User: The target is TusA, a small bacterial sulfur-carrier protein, and the site is a mostly helical patch with an adjoining loop.

Target sequence: MSEFKTIDARNTFCPGPLMELITYMKQAAVGDTLELLSTDNGTASDVPEWIDKVGHEMISSEKVGEVWHMKVRKLK

Starting nanobody: QVQLVESGGGLVQPGGSLRLSCAASGRSFDDDLMNWVRQPPGKGLEWVSGIIIEDDFTVYADSVEGRFTIIRDNDKKMVYLQMTSLKTEDTAVYYCAKDDPEDRPGQYILASEGQGTQVTVSS

In silico complex, binder last:
């Protein structure tokens, strides 16, 4: 069964939120879903780029209020 | 332990170019984020650019995007910062720094032996 985890990186600056996602992604199992919360717009641009480059899945990226909610799934 | 040594700074005119080097030594040129940070005169540290070595994924601060390029050479265990179109606002001491997300996410570990390299952009 795939696991789901939420990473709260609100109120940190680039590259902090991206680095937290990378750290948790390295620990995750294939098929796991991670959600990153960030208030940094640069992170919202960088995360999809990184996910695409390494070959994971970008499930969604939504801004709710001032907070980006980015959901990704580890594919490999 | 990893030791980082910066070099390549100097005095250049606005619009000029300069390439900084960061030599890594120690047991591994690891898979974590390697960074350039800078300290302008009388100010705190400002993040400039980073590279996730394993993924060859580069990120840049808005103020330098399009002008600076971070480059890795895994065989030589080097990270470079190629700077072009330099402005007086780029004047700072530049440091390379390792971010180890497993130990201290979002914090910088400055080189244990690095004193930085001075870049001065002045007419």
């Amino acid at each position: 069964m795939s696991e789901f985890k939420t990473i709260d990186a609100r109120n940190t600056f680039c590259p902090g939120p991206l680095m937290e996602l990378i750290t948790y992604m390295k620990q995750a199992a294939v098929g796991d879903t991670l959600e990153l919360l960030s208030t940094d717009n640069g992170t919202a641009s960088d995360v999809p780029e990184w996910i695409d480059k390494v070959g994971h899945e970008m499930i969604s990226s939504e801004k709710v209020g001032e907070v980006w909610h980015m959901k990704v799934r580890k594919l490999k | 332990q990893v030791q980082l040594v910066e070099s390549g700074g100097g005095l250049v005119q606005p619009g000029g170019s300069l390439r900084l080097s960061c030599a890594a030594s120690g047991r591994s040129f690891d898979d974590d984020l390697m960074n350039w940070v800078r300290q302008p005169p009388g100010k705190g540290l400002e993040w400039v650019s980073g590279i996730i070595i394993e993924d060859d994924f580069t990120v840049y601060a808005d103020s330098v995007e399009g002008r600076f390029t971070i480059i890795r050479d895994n065989d030589k265990k080097m990270v470079y910062l190629q700077m072009t179109s330099l402005k007086t606002e780029d004047t700072a001491v530049y440091y390379c720094a390792k971010d180890d997300p497993e130990d201290r996410p979002g914090q910088y570990i400055l080189a244990s032996e690095g004193q930085g390299t001075q870049v001065t952009v002045s007419s």

How do they meet?

Reply: With each chain numbered sequentially, binder L33 and W47 cover a patch formed by target C14, P15 and M19, while binder D32 pairs with target K26. The nanobody's CDR2 region meets target I22 and the helix running through D46, E49, W50, K53 and V54. Its CDR3 loop reaches target M19, E20 and T23. All structures and binding effects here are computed and would need confirming by experiment.

User: What does L33V+F57R+V59D do?

Reply: The modelled interface deteriorates sharply, so the starting sequence remains the working design. Binder L33 lay against target P15 and M19, F57 against target E49, W50 and K53, and V59 against target D46. The variant cannot be placed reliably. Lost hydrophobic surface and an aspartate facing acidic D46 are plausible causes, but the swaps cannot be separated.

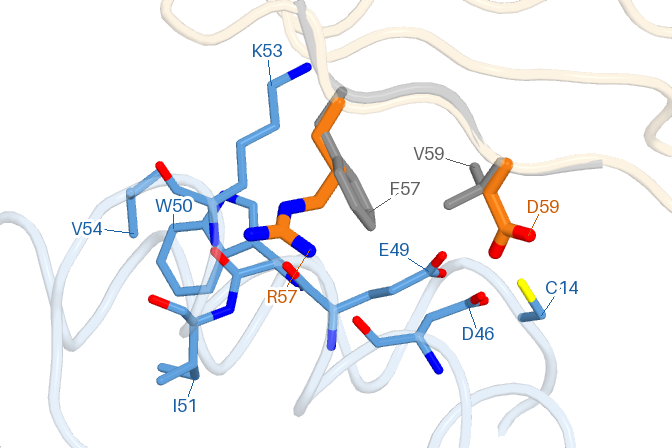
F57R+V59D laid onto the earlier pose near target D46, E49, W50 and K53, with old side chains gray, new ones orange and target residues blue. The close-ups each come from a single predicted structure, whose polar contacts are dashed; the text counts only contacts that most of the models share.

User: What about D55S+F57L in CDR2?

Reply: This pair makes the modelled interface deteriorate and is dropped. Binder D55 hydrogen-bonded to target W50, made a backbone hydrogen bond with K53 and touched V54. No dependable pose emerges, so it is only an inference that the shorter serine and nonaromatic leucine fit this helix less well.

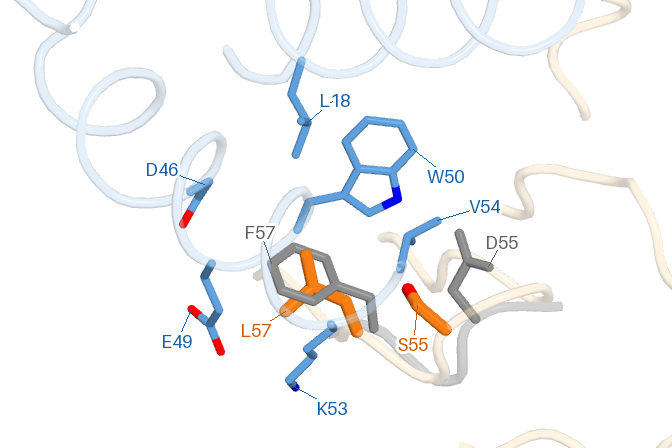
D55S+F57L beside target E49, W50, K53 and V54.

User: And L33F alone, in CDR1?

Reply: The modelled interface improves, and L33F enters the working design. Phenylalanine rests on target P15 and M19, just as leucine did. Since the partners are unchanged, the broader ring probably covers these nonpolar side chains more fully.

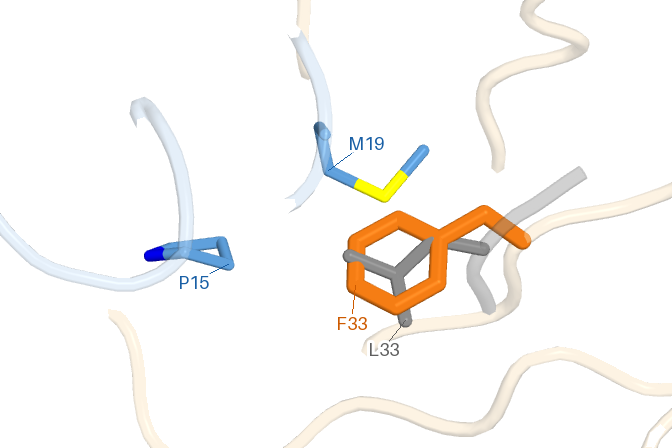
L33F with target P15 and M19.

User: How does D32Y+P101L fare, in CDR1 and CDR3?

Reply: It improves the modelled interface, and both swaps stay. Binder D32 has already lost its steady target contact in the working design, and tyrosine makes none. Where binder P101 touched target M19, leucine lies against I22 and K26 and forms a backbone hydrogen bond with T23. Binder Q107 also picks up target T12. Leucine's nonpolar reach looks the likelier contributor, though this step does not isolate it.

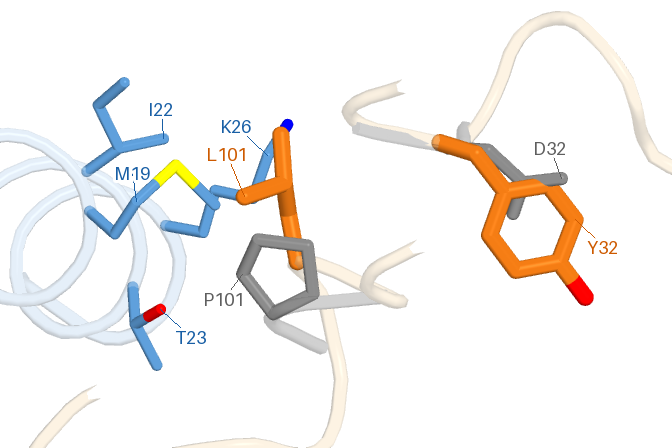
D32Y+P101L with target M19, I22, T23 and K26.

User: What happens with F33M+Q107T+Y108M?

Reply: The modelled interface deteriorates, so none is kept. Binder M33 still meets target P15 and M19, but in CDR3, T107 lets go of target T12. Binder Y108 spanned target P15, G16 and M19, whereas methionine reaches only M19. Although binder F57 gains target L18, flexible chains may cover the P15 patch less well than flat rings.

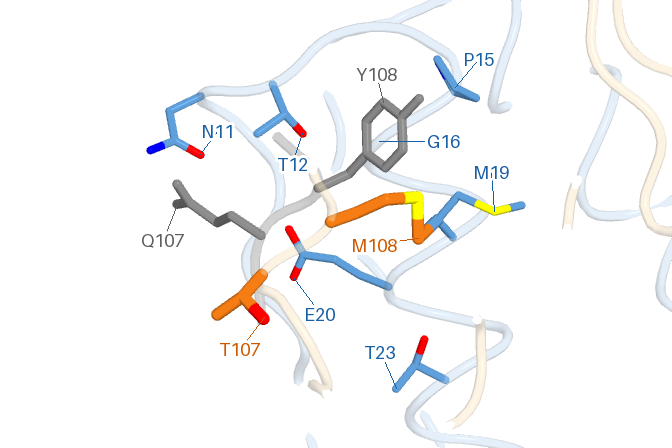
Q107T+Y108M near target T12, P15, G16 and M19.

User: What of F57L+G106K, in CDR2 and CDR3?

Reply: Here the modelled interface deteriorates greatly, and the working design stands. Binder L57 keeps phenylalanine's contacts with target E49 and W50 and adds K53. Binder K106, like glycine, only grazes target E20. Elsewhere, binder L101 loses its backbone hydrogen bond with target T23. Leucine may be a poor substitute for a ring beside tryptophan, but the contacts do not explain so large a drop.

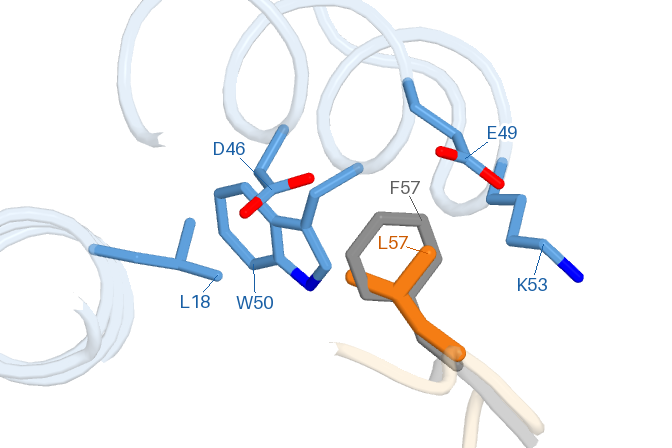
F57L among target L18, D46, E49, W50 and K53.

User: And I52L+D55L, both in CDR2?

Reply: The modelled interface holds about level, and the pair is not adopted. Binder position 52 touches target I22 either way. Binder L55 has a backbone hydrogen bond with target K53 but lacks aspartate's hydrogen bond to W50 and contact with V54. The salt bridge from binder E54 to target K26 also goes, as do the contacts of binder L101 with target I22 and binder Q107 with target T12. Why these losses cost so little is unclear.

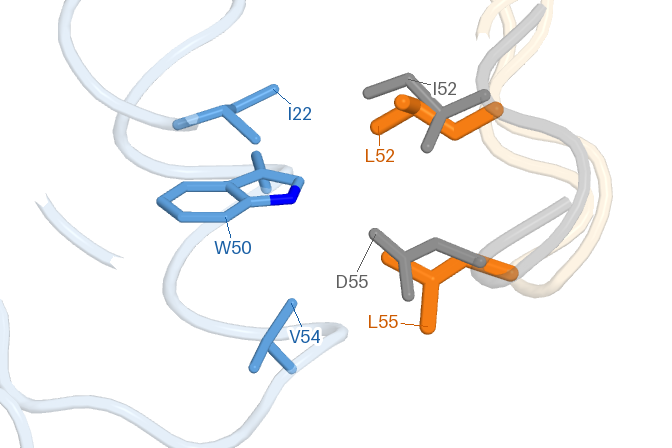
I52L+D55L with target I22, W50 and V54.

User: What does L101D do by itself?

Reply: With aspartate there, the modelled interface deteriorates, so leucine stays. Binder D101 merely rests against target T23, giving up the backbone hydrogen bond and the packing with I22 and K26. Binder P105 gains target E20, but binder E54 and Q107 lose their partners. This spot seems to suit a nonpolar side chain better than a short acid, despite the nearby lysine.

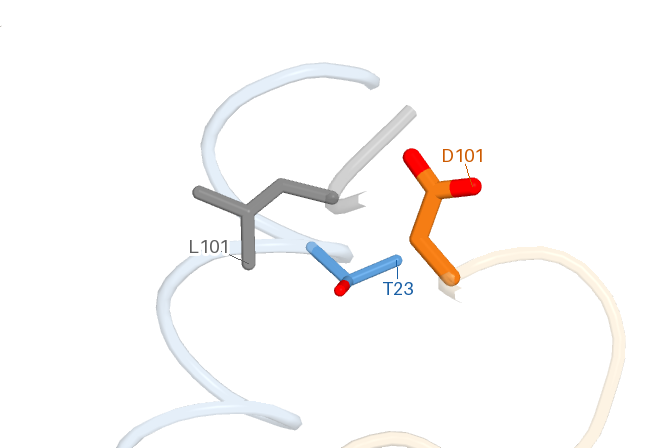
L101D beside target T23, with the old binder laid onto the new pose.

User: How about D56P+Y108N?

Reply: The modelled interface deteriorates severely, and both are discarded. Binder D56 had a backbone hydrogen bond with target K53, which proline hardly reaches. Binder N108 has no lasting contact where tyrosine covered target P15, G16 and M19. Binder F57 gains target L18, but binder E54 loses target K26, and binder D55 loses target W50 and V54. Proline may distort CDR2 while asparagine leaves the nonpolar patch exposed.

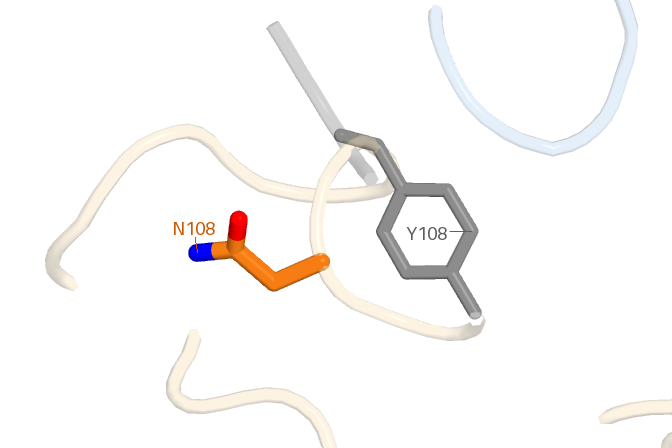
Y108N, with the old binder laid onto the new pose and no target residue close enough to draw.

User: What comes of E102Y+R104P+I109Y in CDR3?

Reply: Together they improve the modelled interface and join the working design. Binder position 102 trades a salt bridge with target K26 for packing against that lysine and a backbone hydrogen bond with Q27. Binder P104 skims target T23, as arginine did, and now Q27 too, while position 109 still has no steady contact. Binder P105 gains target Y24. The ring may suit lysine's hydrocarbon stem, and proline may steady the loop, but the credit belongs to the set.

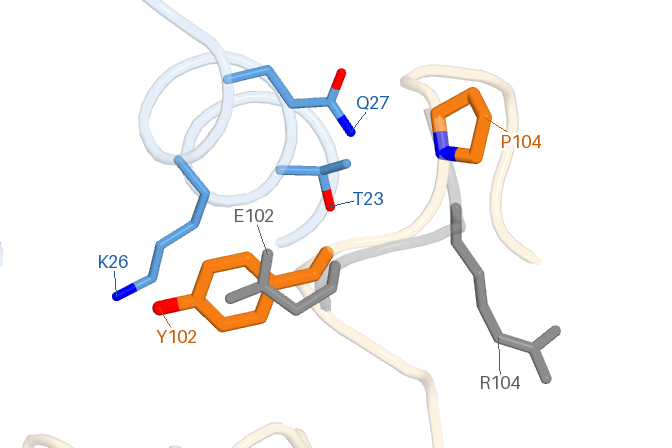
E102Y+R104P with target T23, K26 and Q27.

User: And D30E+D100S+A111D, across CDR1 and CDR3?

Reply: The modelled interface deteriorates, and the swaps are left behind. None of these binder positions touches the target consistently, before or after, so contacts offer no explanation. An indirect effect on loop shape or charge is possible.

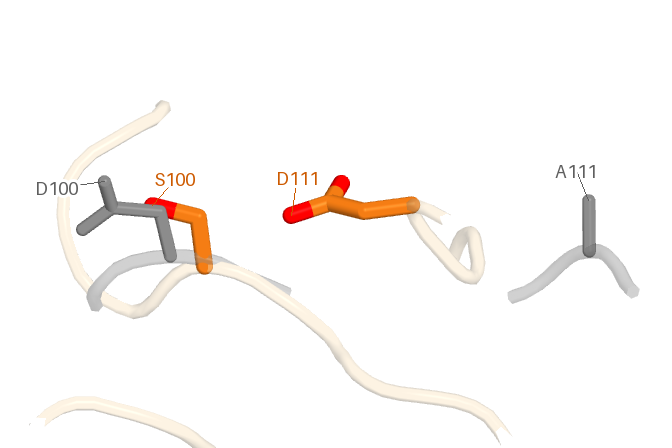
D100S+A111D, with no target residue near enough to draw.

User: What does D103E change?

Reply: It leaves the modelled interface essentially unchanged, so binder D103 stays. Either acid only brushes target T23 and Q27, and glutamate's extra length apparently finds nothing more to hold.

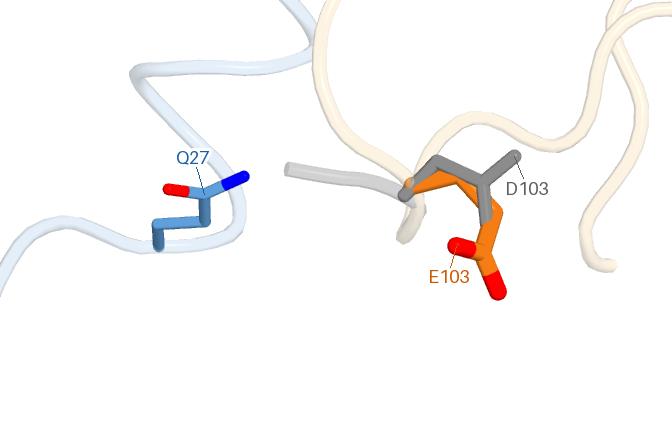
D103E beside target Q27.

User: What about D56E+F57E in CDR2?

Reply: The modelled interface deteriorates steeply, and neither is retained. Binder D56 had its backbone hydrogen bond with target K53, and binder F57 lay across target E49, W50 and K53. The variant has no trustworthy pose. Replacing the ring with an acid plausibly removes packing and brings negative charge close to target E49 and D46.

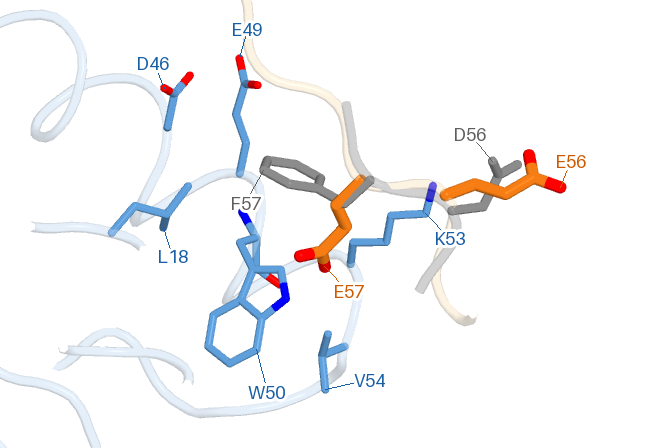
D56E+F57E laid onto the earlier pose near target D46, E49, W50 and K53.

User: How does G106P fare in CDR3?

Reply: The modelled interface stays much the same, and the swap is not carried forward. Glycine scarcely reached target E20, whereas proline sits against M19, E20 and T23. Binder P104 also settles onto target T23 and Q27, but binder P105 leaves target T23 and Y24. The loop seems to redistribute its packing without a net benefit.

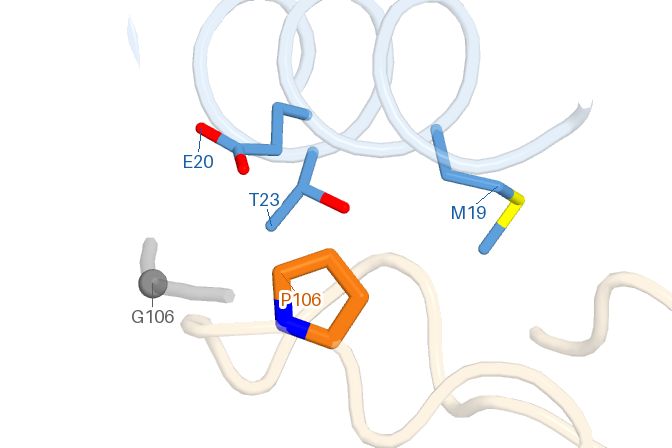
G106P near target M19, E20 and T23, with the old binder laid onto the new pose.

User: And I52V+G106R?

Reply: This step improves the modelled interface, and the working design takes both. The smaller binder V52 now only grazes target I22, while binder R106 lightly touches target E20, as glycine did, and T23. Attraction between arginine and E20 is conceivable, although lysine here accompanied a large decline when paired with F57L. The contacts do not account for the gain.

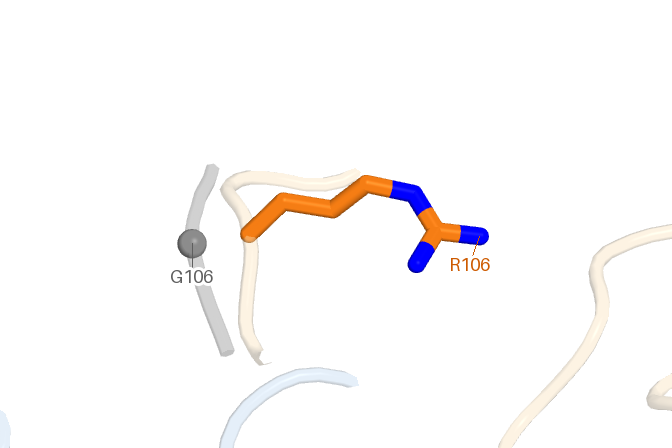
G106R, with no target residue close enough to show.

User: What does L101Y+P105S do?

Reply: The modelled interface deteriorates heavily, and the pair is rejected. Binder L101 lay on target M19 and I22, and binder P105 on target Y24. Neither replacement holds a steady contact, and the nanobody shifts: its Y102 moves from target K26 to M19, and its F57 gains target L18. Tyrosine may be too bulky here, or serine may loosen the loop.

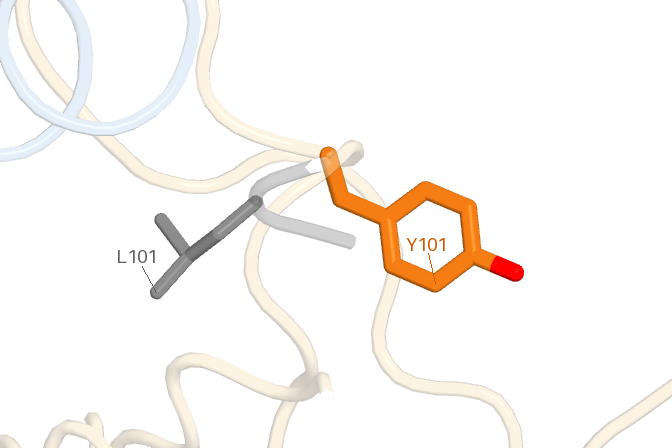
L101Y, with the old binder laid onto the new pose and no target residue within drawing range.

User: Which design is best overall?

Reply: The one carrying D32Y+L33F+I52V+P101L+E102Y+R104P+G106R+I109Y. Its modelled interface improves greatly on the start and is predicted with confidence.

Its sequence: QVQLVESGGGLVQPGGSLRLSCAASGRSFDDYFMNWVRQPPGKGLEWVSGIVIEDDFTVYADSVEGRFTIIRDNDKKMVYLQMTSLKTEDTAVYYCAKDDLYDPPRQYYLASEGQGTQVTVSS

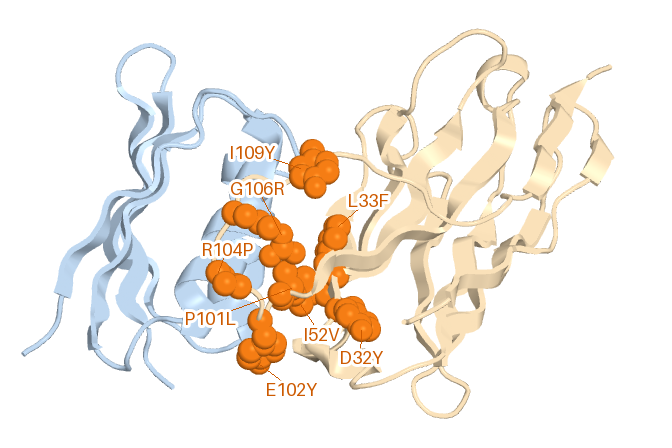
The whole final complex, with the target pale blue, the binder pale orange and side chains that differ from the start as orange spheres.

User: What does this target want from a binder?

Reply: The predictions favor aromatic cover over target C14, P15, G16 and M19, supplied by binder F33, W47 and Y108. They also favor leucine at binder position 101, against target M19 and I22. The evidence is cleanest for F33 and L101, where single swaps isolate the effect.

Along the helix bearing target W50, they favor keeping the ring of binder F57, since every step replacing it does worse, though always alongside other swaps. Binder D55 and D56 add hydrogen bonds there, with D55 apparently replaceable, and binder V59 gives nonpolar contact with target L18. On the other helix, binder E54 and Y102 meet target K26 through charge and packing, binder P105 rests on target Y24, and binder D103 has a backbone hydrogen bond with target Q27.

The predictions disfavor aspartate at binder position 101, along with combinations that remove the rings at 57 or 108, put proline at 56, bring acids against target D46 and E49, or pair tyrosine at 101 with serine at 105.